Fitting a nanobody to a plasmid stabilization system protein

The chemical problem at this site was one of mixed character. The target, a plasmid stabilization system protein from Actinomycetes (possibly a single domain of it), presented helices beside a strand, with hydrophobic side chains interspersed with charged ones. A binder had to cover the former without burying the latter unpartnered. All structures and outcomes here were computed, and no affinity was measured.

Target sequence: MNYRIIWDDPAINAAARFLKDDPEGLQQVFAAVDLLAVDPRPIGTAEYGSPDLRRMHVGFYRVMYEITESTVTIMVMHLGRTG

Starting nanobody: QVQLVESGGGSVQAGGSLRLSCAASGNTSSIKQFGWFRQAPGKEREGVAALAVILGLTYYADSVKGRFTVSLDNAKNTVYLQMNSLKPEDTALYYCAASSHFTGGRGLAPGEMEYWGQGTQVTVSA

Numbering runs sequentially along each chain, without an antibody scheme. In the starting model, the binder's CDR2 residues I54, L55 and L57 covered a helical patch made of target I12, A15, A16, L19 and F30. CDR3 lay along the target strand, where binder F102 formed a backbone-to-backbone hydrogen bond with target W7 and also rested against W7, I12 and F30. Salt bridges joined binder K32 to target D9, and binder E112 and E114 to target R4. A script chose the substitutions, all in the binder, and applied each set to the baseline, the best design up to that point.

Following K32L and G105V in the first round, the binder was predicted to bind far less tightly. K32, in CDR1, had paired with target D9 and touched I12, while the backbone of G105, in CDR3, had hydrogen-bonded to target D34. Leucine could not replace the charge, and valine would restrict the backbone. Either might have mattered, but the variant could not be docked reliably, so its contacts were unknown.

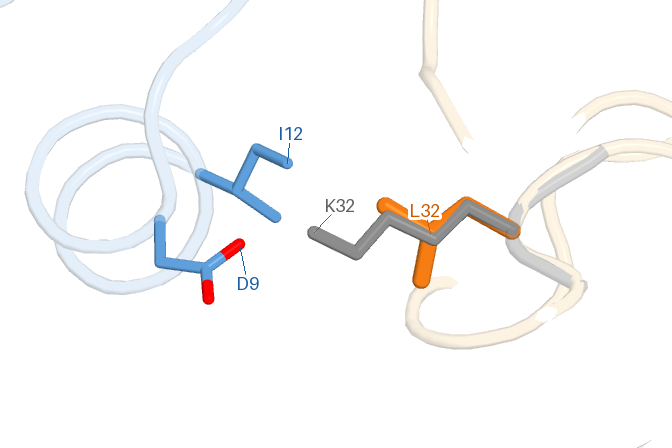
K32L laid onto the earlier pose near target D9 and I12, with the old side chain gray, the new one orange and target residues blue. Dashes in these pictures mark polar contacts in a single prediction; the description keeps to bonds found in a majority of the models.

With H101V and R106S, both in CDR3, the modelled complex was likely tighter. Valine kept the histidine's contact with target I6, plausibly as a better hydrophobic match. Serine gave up the arginine's contacts with target I5 and A37, and the G105–D34 hydrogen bond and E112–R4 salt bridge also disappeared. These losses did not explain the gain, and neither substitution could be credited alone. Both entered the baseline.

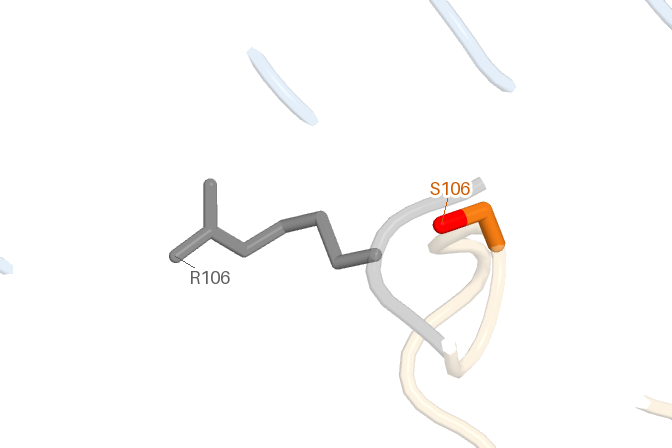
R106S, with the old binder laid onto the new pose and no target residue near enough to draw.

When F34Y and T103V were applied, predicted binding weakened sharply. Binder F34, in CDR1, had made no consistent contact, and T103, in CDR3, had only grazed target I5 and W7. Valine matches threonine in shape but lacks its hydroxyl, which may have supported the loop. No dependable pose emerged to test that idea, and the pair was discarded.

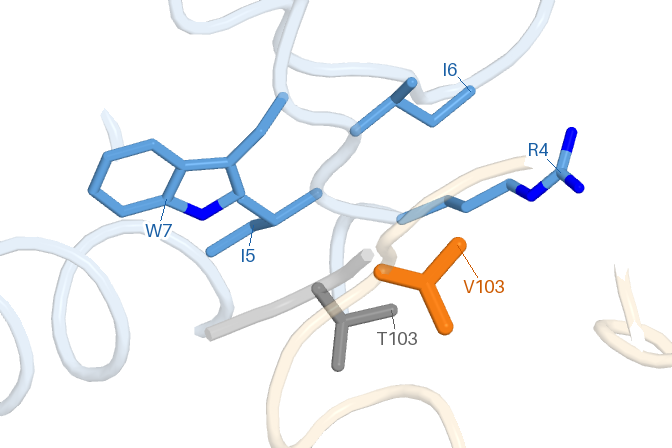
T103V beside target R4, I5, I6 and W7.

The modelled grip of the T103V, G105L and A109G variant loosened greatly. Of these CDR3 positions, only 103 had touched the target in the baseline, and only lightly. Removing one glycine and adding another could have changed the loop's preferred shape, although the placement was too uncertain to show it. The baseline stood.

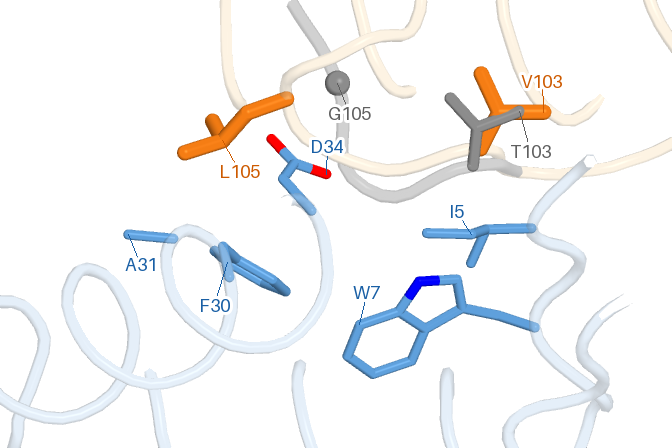
G105L and T103V with target I5, W7, F30, A31 and D34.

The I54V, L57S and G104T variant was scored next, and its predicted binding was judged far worse. Binder I54 had rested on target I12, and L57 on L19 and F30, so the CDR2 substitutions took hydrocarbon away from an apolar patch. Threonine also added bulk where G104 had skimmed target W7 and F30. With no trustworthy complex, these explanations could not be separated, and the set was dropped.

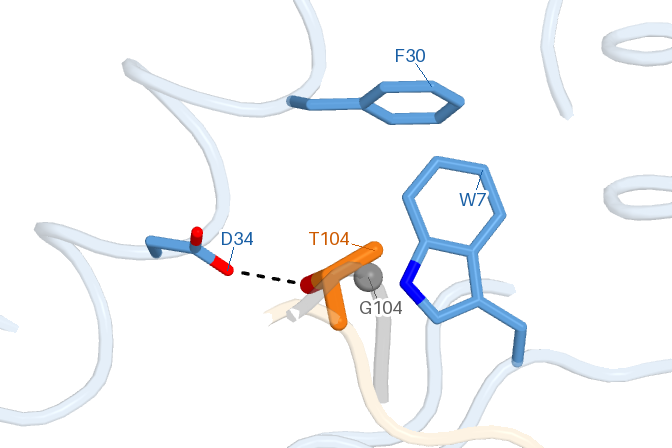
G104T near target W7, F30 and D34.

For S30K with T103V, the prediction was greatly reduced binding. S30, in CDR1, had no regular partner on the target, and the slight contact of T103 with target I5 and W7 offered little explanation for the loss of a credible pose. Suspicion fell on T103V, which this variant shared with rounds three and four. Neither substitution was retained.

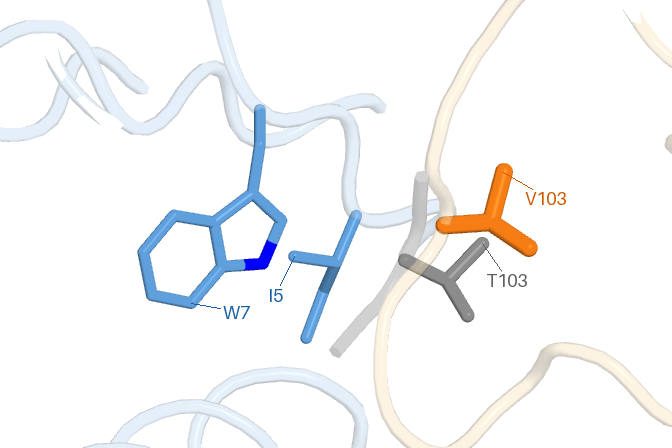
T103V next to target I5 and W7.

After L55H, F102H and G104A, the binder was expected to hold the target much less tightly. Binder L55 had covered target A15, A16, L19 and F30, and F102 had lain against W7, I12 and F30. Histidine could in principle keep the backbone hydrogen bond at 102, but burying polar rings at both positions was probably costly. Alanine may also have crowded target W7 and F30. The model found no convincing arrangement, and the baseline remained.

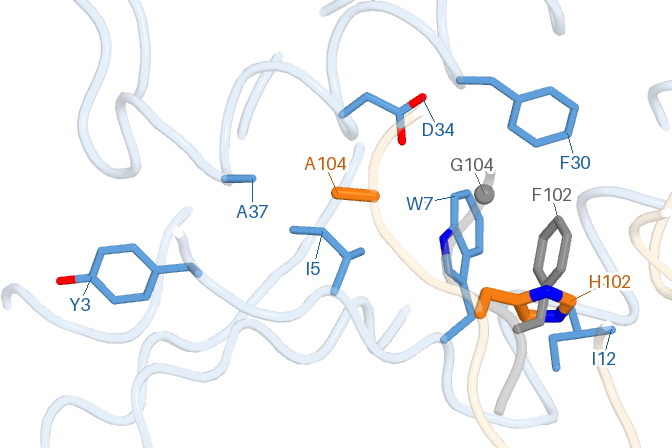
F102H and G104A among target residues including W7, I12, F30 and D34.

The computed complex bearing S30K and E114D was likely no different in strength from the baseline. Neither position made lasting contact before or after, since E114, in CDR3, had already lost its starting salt bridge to target R4. The apparent tolerance of S30K pointed further toward T103V as the difficulty in round six. This pair was not carried forward.

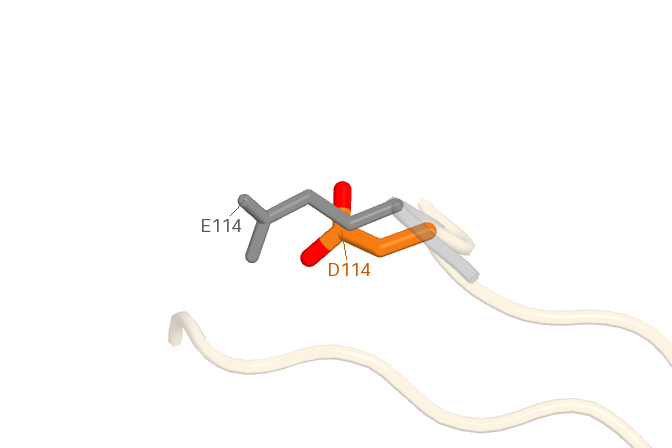
E114D, with no target residue close enough to draw.

With just T103V and G105L applied, the predicted association weakened severely. T103 had brushed target I5 and W7, G105 had no persistent contact, and the new side chains could not be placed with confidence. A109G had therefore not been needed for the loss in round four. The baseline was again kept.

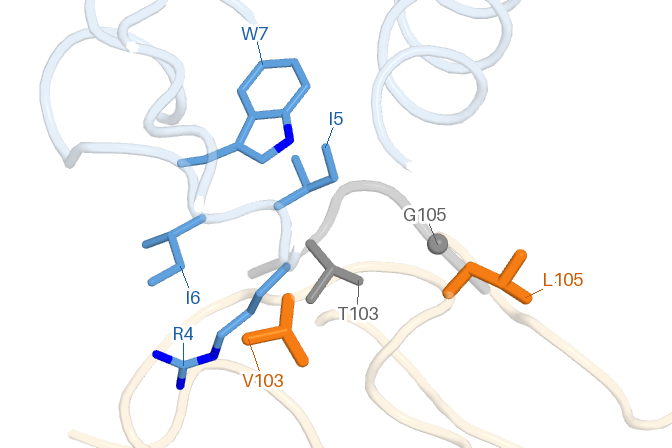
T103V and G105L alongside target R4, I5, I6 and W7.

The predicted hold of the K32E and I54L variant slackened markedly. Glutamate put a negative charge where lysine had paired with target D9, so repulsion was a reasonable inference. Leucine also changed the branching of the side chain that had met target I12. No reliable pose distinguished these effects, and both substitutions were set aside.

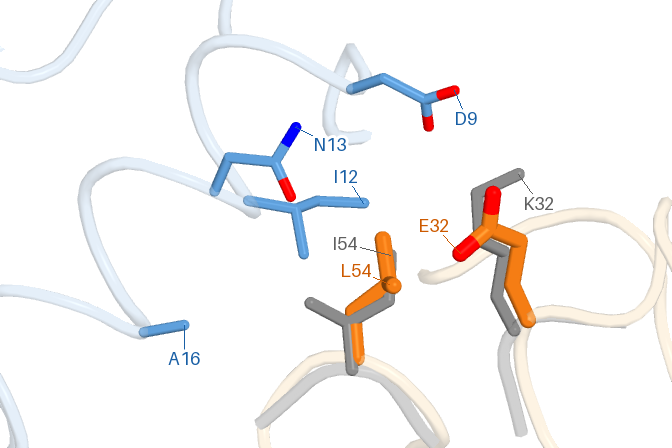
I54L and K32E facing target D9, I12, N13 and A16.

Scored against the baseline, the L55A, L57I and V101I variant was predicted to bind far worse. Alanine removed most of the side chain that had spanned target A15, A16, L19 and F30. The isoleucines preserved hydrophobicity but altered the shapes presented to target L19 and F30 at position 57, and to I6 at 101. Lost coverage at 55 seemed the simplest explanation, though the docking was inconclusive. The set was rejected.

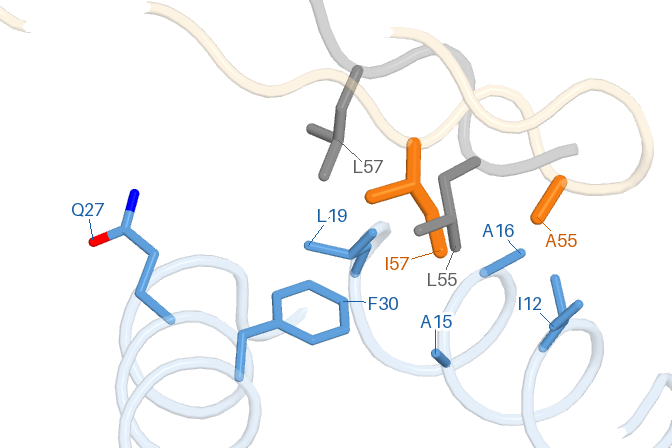
L55A and L57I with target I12, A15, A16, L19, Q27 and F30.

The computed verdict on K32Y with L55V was much weaker binding. Tyrosine could not form the salt bridge to target D9, and valine had less reach than leucine across the helical patch. The binding mode was unresolved and the baseline unchanged. Every replacement of K32 or L55 had accompanied a large loss, though always alongside other substitutions.

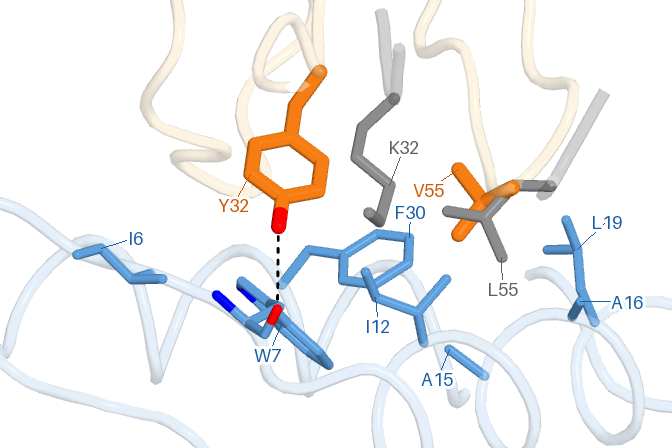
L55V and K32Y with target residues including W7, I12, A16, L19 and F30.

Following L57V and G104Y, binding was predicted to be far less tight. Valine shortened the side chain that had reached target L19 and F30, while tyrosine introduced a large ring where glycine had just met W7 and F30. Together with the threonine and alanine variants, this suggested that position 104 had little room or needed glycine's flexibility. None of those variants isolated it or gave a well-defined complex, and this pair was also dropped.

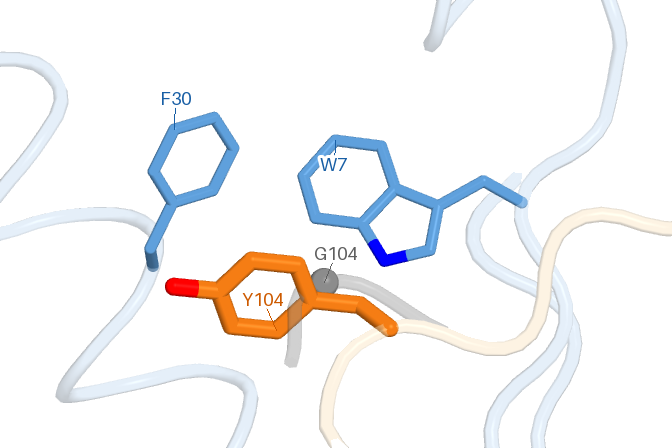
G104Y beside target W7 and F30.

The modelled complex carrying T103V, G105L and G107I was likely tighter than the baseline. V103 grazed target I5 and W7 as threonine had, while L105 made new contacts with F30 and D34. Binder L55 reached target I12 and the E112–R4 salt bridge returned, although K32 lost touch with I12 and F102 with F30. G107I alone distinguished this variant from round nine, so it made the difference in this background, despite having no steady target contact itself. It may have shaped CDR3 so that the other two substitutions could be accommodated. All three joined the baseline.

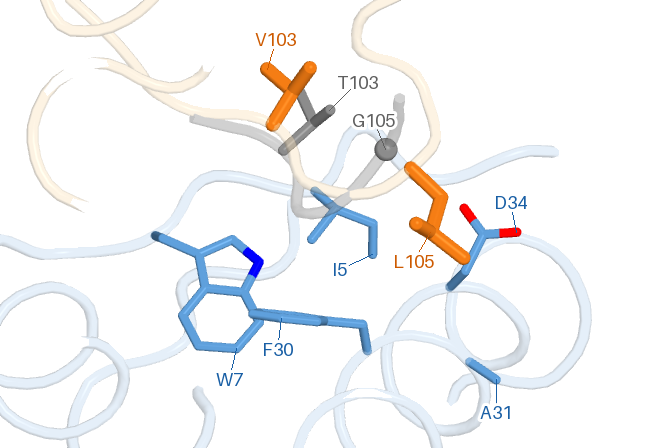
T103V and G105L with target I5, W7, F30, A31 and D34.

When I54F, V103R and E112K were introduced, the predicted interaction weakened drastically. Lysine replaced the acidic partner of target R4 with a like charge, and arginine added another positive charge near target I5 and W7. Phenylalanine may have been too bulky where I54 had met target I12. No secure pose was available to apportion the loss, and none of them was kept.

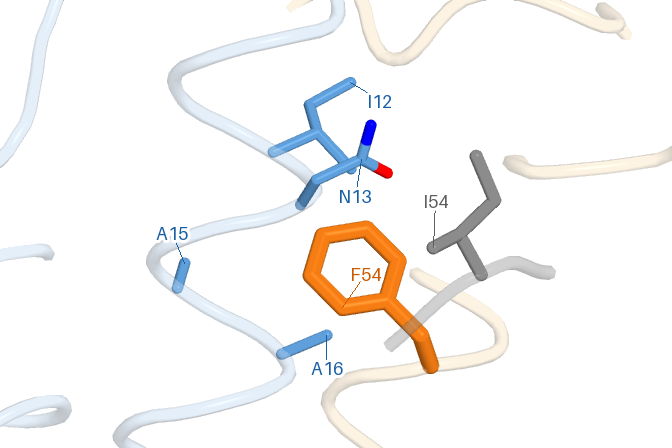
I54F near target I12, N13, A15 and A16.

The computed grip of the F34Y and M113Y variant tightened. Neither position 34 in CDR1 nor 113 in CDR3 contacted the target consistently before or after, but binder F102 regained its contact with target F30. The tyrosines may have supported the loops from within the nanobody, although their separate contributions were unknown. F34Y, part of a large loss in round three, was evidently acceptable in this background. Both were kept.

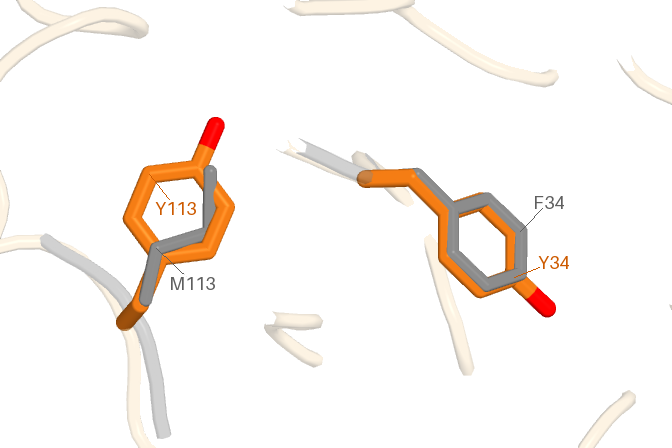
F34Y and M113Y, with no target residue near enough to draw.

That design was the best overall, with a confidently modelled interface and far better predicted binding than the start. It carried F34Y, H101V, T103V, G105L, R106S, G107I and M113Y.

Final nanobody: QVQLVESGGGSVQAGGSLRLSCAASGNTSSIKQYGWFRQAPGKEREGVAALAVILGLTYYADSVKGRFTVSLDNAKNTVYLQMNSLKPEDTALYYCAASSVFVGLSILAPGEYEYWGQGTQVTVSA

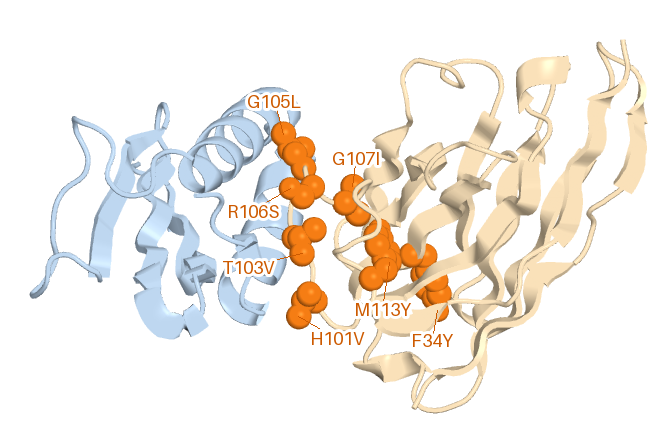
The whole final complex, with the target pale blue, the binder pale orange and the side chains that differ from the start shown as orange spheres.

The predictions favored a hydrophobic center with complementary charges at its edges. Binder I54, L55 and L57 supplied aliphatic cover for target I12, A15, A16, L19 and F30. F102 offered an aromatic ring to target W7, I12 and F30, plus a backbone hydrogen bond to W7. V101 met target I6, and L105 lay against F30 and D34, best accompanied by I107. A positive side chain at binder 32 suited target D9, and a negative one at 112 suited target R4.

The models argued against removing the charge at 32, reversing either charge, shrinking the CDR2 side chains, putting polar groups on the hydrophobic patch or enlarging G104, with the caution that each was tested only in combination. They also favored treating CDR3 as a unit, since V103 and L105 were predicted to be acceptable only when isoleucine occupied position 107.